Designing a minibinder for a putative PBSX repressor

An arginine projects from a helix of the target, a putative PBSX repressor from an unclassified Candidatus Accumulibacter, and meets the β-sheet of a 93-residue minibinder. All structures and binding outcomes described here come from computational prediction, and none has been measured at the bench.

Target sequence: MSDLDRVEIGGRIRQVRGDMTQKDFADRLGIGRTSVVRYEAGERSPDAEFIARAHAVLGIDPIWLLTGAGVGAPALTPEEYALLDNFRHSPPAAQKALKTTSDLLAQRDHPNGEAECA

Starting binder: SKLDERASIVRANGNVMATFHGTDKRGRPWVVSIEVPRDRENDVYTVDIDVFDKNDDSAEKPAVAAEFEISADVPITEAWLREQAERYLDLVQ

Modelled complex:
């Protein structure tokens, strides 16, 4: 794994951590804070156990974490990821309702007001 | 032991995270990582300091580690952070 790959992965780990402390993030994942510091700085490659725990505990897509690509590849906040994950685990009829609702509620292109749902 | 003049200090969400680079007497490069979150419930700062070898990515633990509390009245300035980093960098050997 190249230095550039480690730096990019580190940035995505920092993004996942968000506003948690490094200590709390480390504790939540069952690793030491030094490991978090090294991963975020790109000075150490995350191992498979870290990746599996990030997925299991935080729902982070391993492909996105390692490559920046994959389904939903743009950097999603944890709240955005949770919403997408809930959608993916919804039945097809509920998925359709969620898409319709989100289209009705979204404000795009400098809206002059809110959409009125009837 | 000798710290570089450049430091990275980020203050966000009641936390301070600082990174210093330096060298020991043998010229080995070290990183001093400091995190100072505020514990509002107990009105203290928790201080976590790790010193680790920049070039040895196989180690699971820092060469020097400290964890302690200080009064939330203490100003967490760059000078204070640098003093802590120097203190703990001096402990590597």
């Amino acid at each position: 794994m190249s230095d550039l790959d480690r730096v990019e992965i580190g940035g995505r780990i920092r993004q996942v951590r968000g506003d948690m402390t490094q200590k709390d993030f480390a504790d939540r994942l069952g690793i030491g804070r030094t490991s978090v510091v090294r991963y975020e700085a790109g000075e150490r490659s995350p191992d498979a156990e870290f990746i599996a725990r990030a997925h299991a505990v935080l729902g982070i897509d391993p492909i996105w974490l390692l490559t920046g690509a994959g389904v939903g590849a743009p950097a999603l906040t944890p709240e955005e990821y949770a919403l997408l994950d809930n959608f993916r685990h919804s039945p097809p009829a509920a998925q359709k309702a969620l898409k319709t609702t989100s289209d009705l509620l979204a404000q795009r292109d400098h809206p002059n007001g809110e959409a009125e749902c009837a | 032991s000798k710290l570089d003049e450049r430091a990275s200090i980020v203050r966000a969400n009641g936390n301070v995270m600082a990174t210093f680079h330096g060298t020991d007497k043998r010229g080995r490069p070290w990183v001093v990582s400091i995190e100072v979150p505020r514990d509002r419930e107990n009105d203290v700062y928790t201080v976590d300091i790790d010193v680790f070898d920049k070039n040895d990515d196989s180690a699971e633990k820092p060469a020097v580690a400290a964890e302690f509390e200080i009064s939330a009245d203490v100003p967490i300035t760059e000078a204070w952070l640098r003093e802590q980093a120097e203190r703990y960098l001096d402990l590597v050997q």

That arginine, target Arg33, forms a salt bridge with binder Asp50 and a hydrogen bond with binder Ser33. Nearby, binder Phe52 lies against target Thr34, Val37 and Arg38, and binder Lys54 pairs with target Glu43. All mutations are in the binder. Each mutant is made from the running best and compared with it, beginning with the starting design.

1. This mutant has lysine in place of Glu35 and arginine in place of Asp56. Glu35, on strand 3, rests against target Thr21 and Gln22 and hydrogen-bonds to the target backbone at Gln22 and Lys23. Asp56, in a loop, makes a backbone hydrogen bond with target Arg38. Predicted affinity decreases sharply, and no reliable binding pose emerges. Both mutations turn a negative charge positive, which probably suits this arginine-rich surface badly.

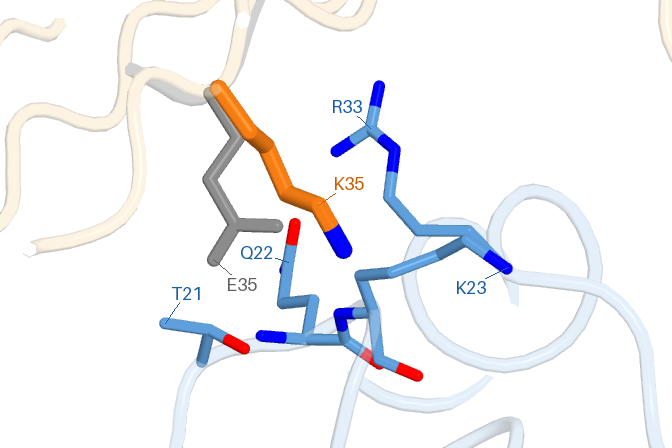
Lysine in place of Glu35, overlaid on the earlier pose near target Thr21, Gln22 and Lys23, with the old side chain gray, the new one orange and target residues blue. In every panel, a dashed line is a polar contact in that particular model; the text counts only contacts that most of the models share.

2. Tyrosine in place of Glu35 comes with aspartate in place of Ala59. The glutamate bonds to the target backbone, while the loop alanine only grazes target Arg38 and Arg44. The mutant is a much poorer predicted binder and cannot be placed with confidence. Loss of the carboxylate at position 35 is a possible cause.

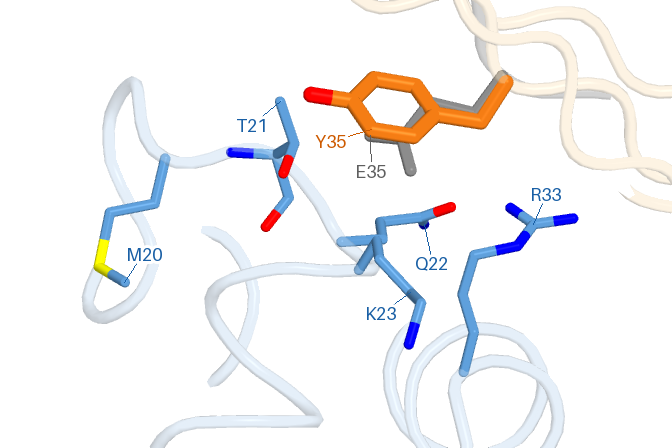
Tyrosine in place of Glu35, overlaid on the earlier pose near target Thr21, Gln22 and Lys23.

3. The mutations are threonine in place of Ser33, phenylalanine in place of Asp57 and isoleucine in place of Ala59. Ser33, on strand 3, bonds to target Arg33 and touches target Val37, while both loop residues brush target Arg38 and Arg44. Predicted affinity decreases greatly. The pose is uncertain, so the contacts cannot say which mutation is responsible.

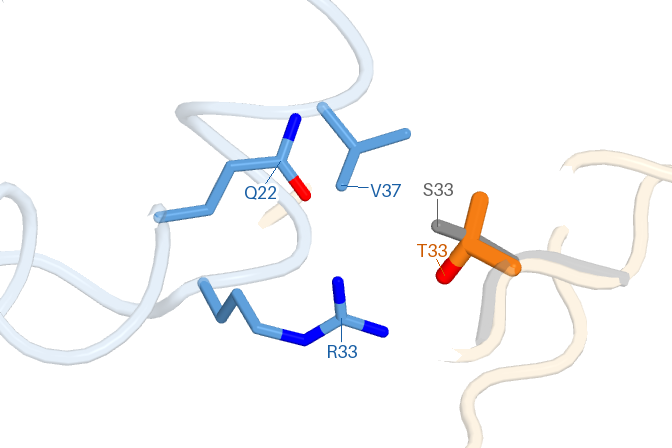
Threonine in place of Ser33, overlaid on the earlier pose near target Gln22, Arg33 and Val37.

4. Isoleucine in place of Ser33 accompanies glutamine in place of Asp48, on strand 4. Both original residues contact target Arg33. The result is a far poorer predicted binder with no dependable pose. Removing a hydroxyl and a negative charge beside the arginine may take away support that this arrangement needs.

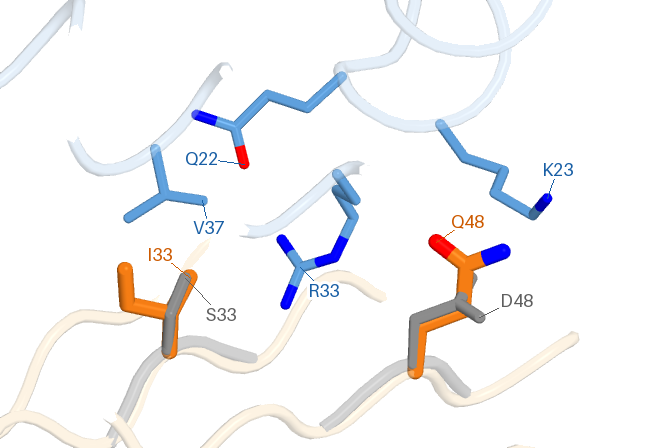
Isoleucine in place of Ser33 and glutamine in place of Asp48, overlaid on the earlier pose near target Arg33 and Val37.

5. This mutant carries histidine in place of Asn15, on strand 2, and serine in place of Pro37, on strand 3. The proline rests on target Thr21, which the asparagine scarcely reaches. Predicted affinity decreases steeply, and the binder finds no convincing position. Serine may loosen the strand, or histidine may fit poorly, but the two effects cannot be separated.

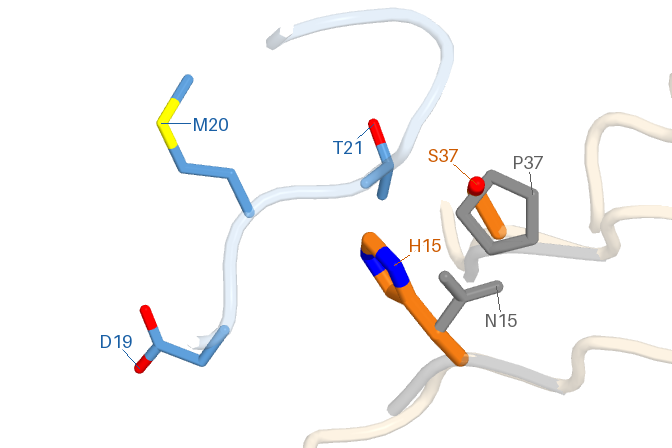
Histidine in place of Asn15 and serine in place of Pro37, overlaid on the earlier pose near target Asp19, Met20 and Thr21.

6. Aspartate in place of Glu35 comes with glycine in place of Ala65. The glutamate bonds to the target backbone at Gln22 and Lys23, and the alanine, on strand 5, has no steady target contact. Predicted affinity increases greatly, and this mutant becomes the running best. The binder shifts, and Asp35 forms salt bridges with target Arg14 and Arg17 while touching target Gln22, despite the like charge of target Glu40 nearby. Binder Asn15 gains hydrogen bonds to target Asp19 and the backbone of target Gly18, and binder Val10 meets target Arg14. Among the contacts lost is the bond from binder Ser33 to target Arg33. The shorter acid probably fits the arginine pair well, although Gly65, still without steady contact, could contribute indirectly.

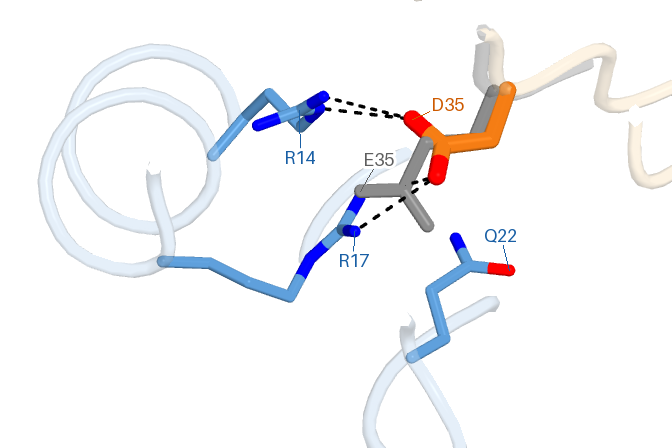
Aspartate in place of Glu35 near target Arg14, Arg17 and Gln22, with the old binder overlaid on the new pose.

7. The mutations are asparagine in place of Met17, lysine in place of His21 and glutamate in place of Asp57. On strand 2, Met17 lies against target Arg14 and Glu40, and His21 hydrogen-bonds to target Glu43. Asp57 makes a backbone hydrogen bond with target Arg44. This is a much poorer predicted binder. Asn17 keeps only the contact with target Arg14, Lys21 forms a salt bridge with target Glu43, and the backbone bond at position 57 moves to target Arg38. Reduced nonpolar packing at position 17 may outweigh the new ion pair.

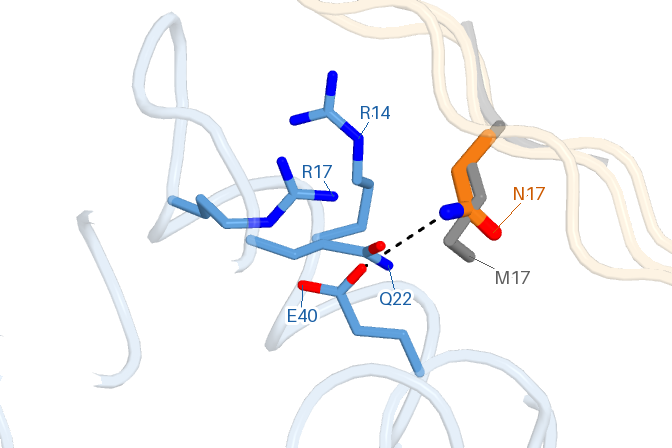
Asparagine in place of Met17, near target Arg14, Arg17 and Glu40.

8. Glutamine in place of Asn15 joins threonine in place of Pro37 and alanine in place of Asp56. Asn15 touches target Arg14 and bonds to target Gly18 and Asp19, Pro37 rests on target Thr21, and Asp56 has a backbone bond with target Arg38. Predicted affinity decreases sharply, leaving no trustworthy pose. The longer amide may misplace the hydrogen bonds at position 15, though either other mutation could matter.

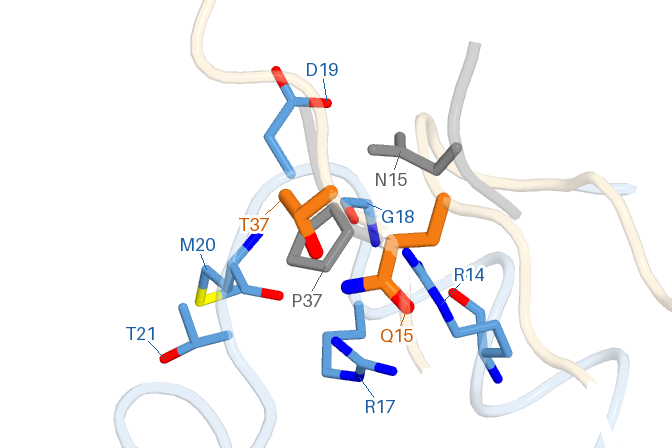
Glutamine in place of Asn15 and threonine in place of Pro37, overlaid on the earlier pose near target Gly18, Asp19 and Thr21.

9. Isoleucine in place of Ser33 and glutamine in place of Asp48 repeat the mutations of mutant 4. Ser33 now only skims target Gln22 and Val37, and Asp48 skims target Thr21, Gln22 and Arg33. Predicted affinity increases, and both mutations are carried forward. Ile33 settles against target Val37 and Ala41, while Gln48 makes only glancing contact. Binder Met17 also reaches target Ala41, although binder Val10 leaves target Arg14. The contrast with mutant 4 probably reflects the shifted pose: the serine no longer has a hydrogen bond to lose, and a nonpolar patch is within reach.

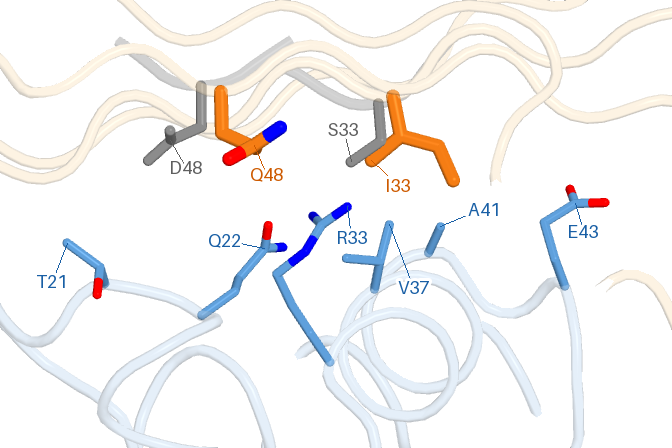
Isoleucine in place of Ser33 and glutamine in place of Asp48, near target Gln22, Arg33, Val37 and Ala41.

10. This mutant has asparagine in place of both Asp35 and Pro37. The aspartate pairs with target Arg14 and Arg17, and the proline touches target Thr21. It is a far poorer predicted binder. Asn35 hydrogen-bonds to target Gln22 but makes no salt bridge, Asn37 has no steady contact, and target Asp19 loses its bonds to binder Asn15 and Arg40. Since asparagine is close to aspartate in size, the missing charge is a likely cause, perhaps compounded by the lost proline contact.

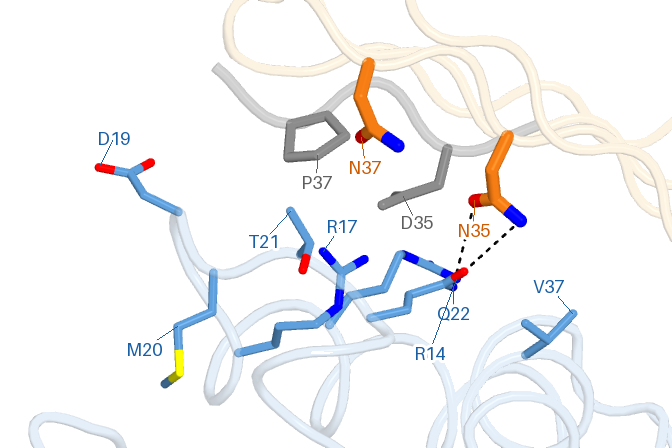
Asparagine in place of both Asp35 and Pro37, near target Arg14, Arg17, Thr21 and Gln22.

11. Methionine in place of Gln48 is paired with lysine in place of Glu60. Gln48 grazes target Gln22 and Arg33, and Glu60, in the loop, makes a backbone hydrogen bond with target Thr34. Predicted affinity decreases greatly. The pose shifts, Met48 hardly meets target Arg33, and Lys60 has no lasting contact. The charge reversal may push the loop away from the target's arginines.

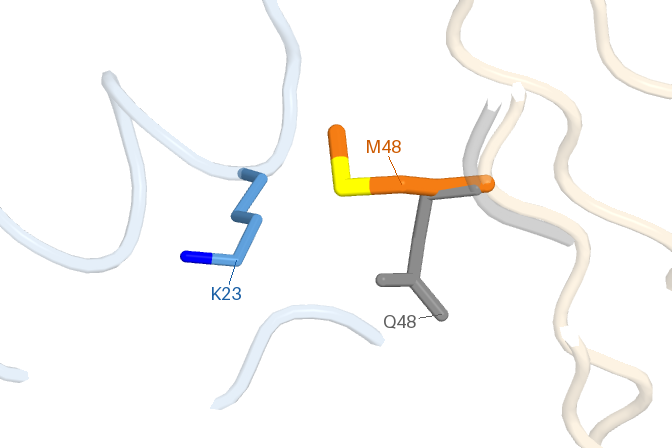
Methionine in place of Gln48, with target Lys23 drawn and the old binder overlaid on the new pose.

12. The loop receives histidine in place of Lys54 and lysine in place of Ala59. Lys54 forms a salt bridge with target Glu43, and Ala59 a backbone hydrogen bond with target Arg38. The mutant is a poorer predicted binder. Lys59 preserves the backbone bond, whereas His54 only brushes target Glu43, so the lost salt bridge seems the likelier explanation.

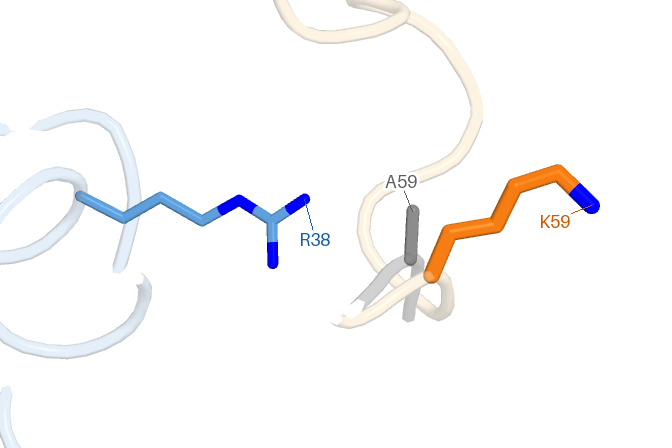
Lysine in place of Ala59, beside target Arg38.

13. The mutations are arginine in place of Ser8, phenylalanine in place of Met17 and valine in place of Pro37. Ser8, on strand 1, has no steady contact, Met17 lies against target Arg14, Glu40 and Ala41, and Pro37 touches target Thr21. This is a better predicted binder and becomes the running best. Arg8 reaches target Val7, Phe17 keeps the methionine's partners, and binder Val37 touches target Met20 as well as Thr21. Binder Gln48 also settles against target Arg33. Broader packing plausibly explains the gain, but no single mutation can take the credit.

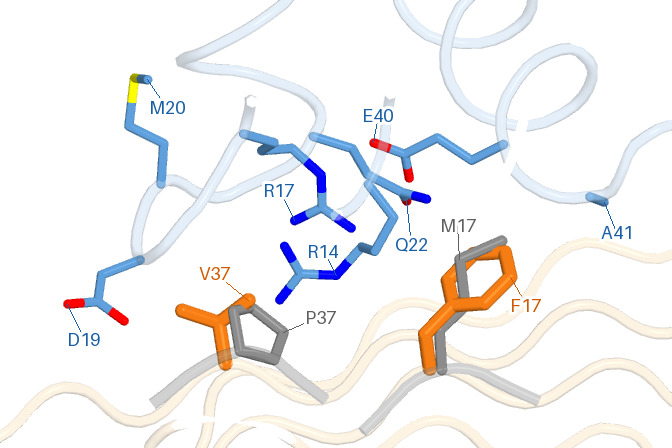
Phenylalanine in place of Met17 and valine in place of Pro37, near target Arg14, Met20, Glu40 and Ala41.

14. Asparagine in place of Asp35 comes with methionine in place of Ala59. Asp35 bridges target Arg14 and Arg17, and Ala59 has its backbone bond with target Arg38. Predicted affinity decreases steeply. Met59 retains that bond, but Asn35 merely grazes target Gln22. Binder Asn15 loses its bond to target Asp19, and binder Phe17 leaves target Glu40 and Ala41. New hydrogen bonds from binder Gln48 to target Gln22 and Arg33 do not compensate. Together with mutant 10, this suggests that the charge at position 35 also holds neighbouring contacts in place.

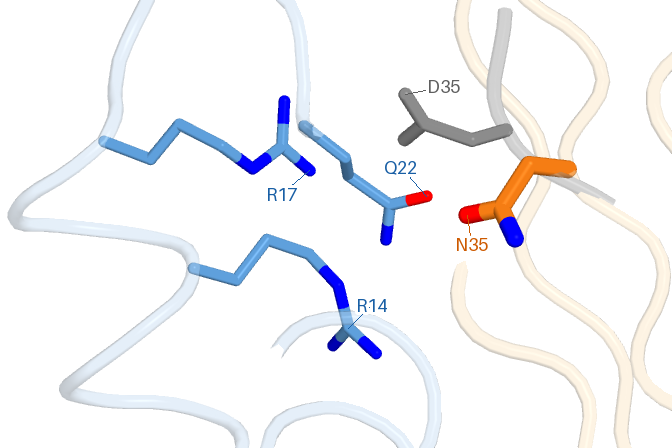
Asparagine in place of Asp35, near target Arg14, Arg17 and Gln22.

15. This mutant carries aspartate in place of Gln48, which rests on target Arg33, and glutamate in place of Asp57, which has a backbone bond with target Arg44. Predicted affinity is essentially unchanged, and the running best stands. Asp48 only brushes target Gln22 and Arg33, while Glu57 makes backbone bonds with target Arg38 and Arg44. Both mutations may be tolerated, or their effects may cancel.

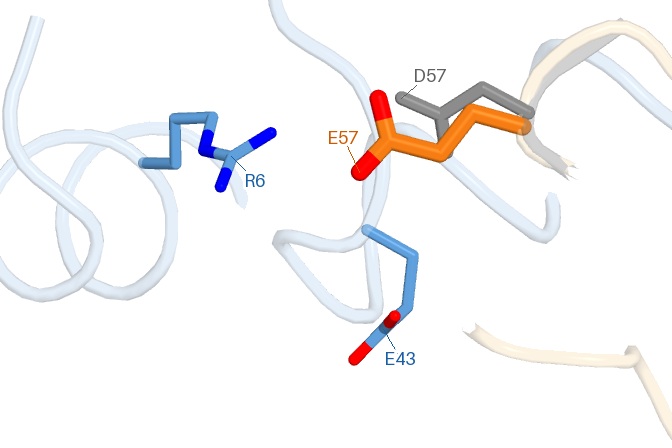
Glutamate in place of Asp57, with target Arg6 and Glu43 drawn.

16. Arginine in place of His21 joins leucine in place of Asp35 and glutamate in place of Asp57. His21 bonds to target Glu43, Asp35 pairs with target Arg14 and Arg17, and Asp57 has its backbone bond with target Arg44. The mutant is a much poorer predicted binder, with no reliable pose. Leucine cannot form salt bridges with the arginines, which makes it the leading suspect.

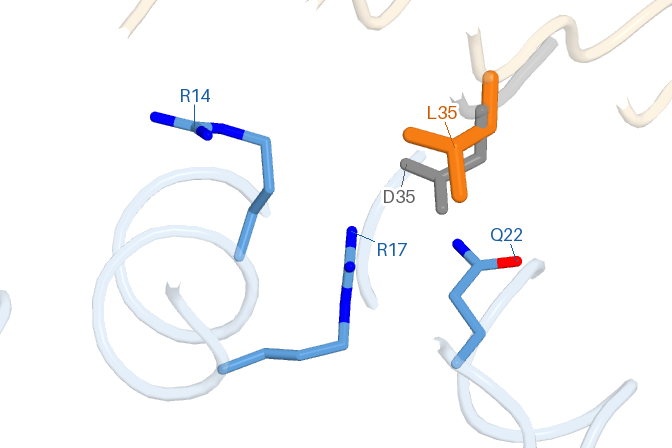
Leucine in place of Asp35, overlaid on the earlier pose near target Arg14, Arg17 and Gln22.

The best design overall is mutant 13, a far better predicted binder than the starting design, with a confidently modelled interface. It differs from the start by Arg8, Phe17, Ile33, Asp35, Val37, Gln48 and Gly65.

Final binder: SKLDERARIVRANGNVFATFHGTDKRGRPWVVIIDVVRDRENDVYTVQIDVFDKNDDSAEKPAVGAEFEISADVPITEAWLREQAERYLDLVQ

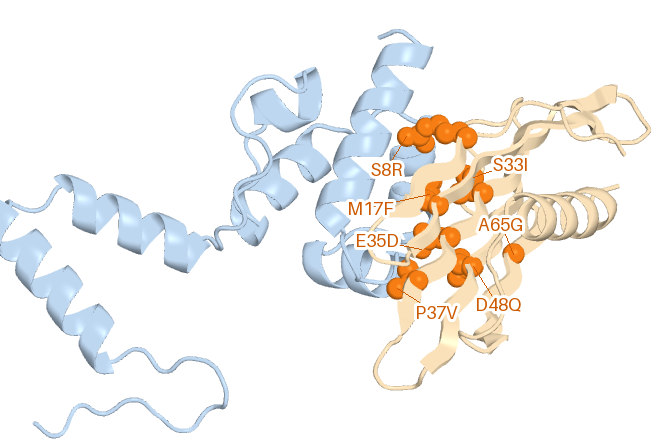
The whole final complex, with the target pale blue, the binder pale orange and the side chains that differ from the start as orange spheres.

Against this target, the predictions most consistently favor a short acid at binder position 35, facing target Arg14 and Arg17. Around it they favor nonpolar packing: phenylalanine at 17 against target Arg14, Glu40 and Ala41, isoleucine at 33 against target Val37 and Ala41, and valine at 37 against target Met20 and Thr21. The isoleucine, together with glutamine at 48, is favored only in the pose seen with Asp35.

Polar partners complete the modelled interface. Binder Asn15 meets target Asp19, binder Asp50 pairs with target Arg33, and binder His21 and Lys54 engage target Glu43. The ring of binder Phe52 covers target Thr34, Val37 and Arg38, although neither it nor Asp50 is tested by mutation. Loop positions 57, 59 and 60 contribute backbone hydrogen bonds, and position 48 appears to accept glutamine or aspartate.

The predictions disfavor a neutral or positive side chain at 35. With less certainty, since mutations always come in combination, they also disfavor larger residues at 15, small polar residues at 17 or 37, loss of the lysine at 54, and positive charges in place of the loop acids at 56 and 60.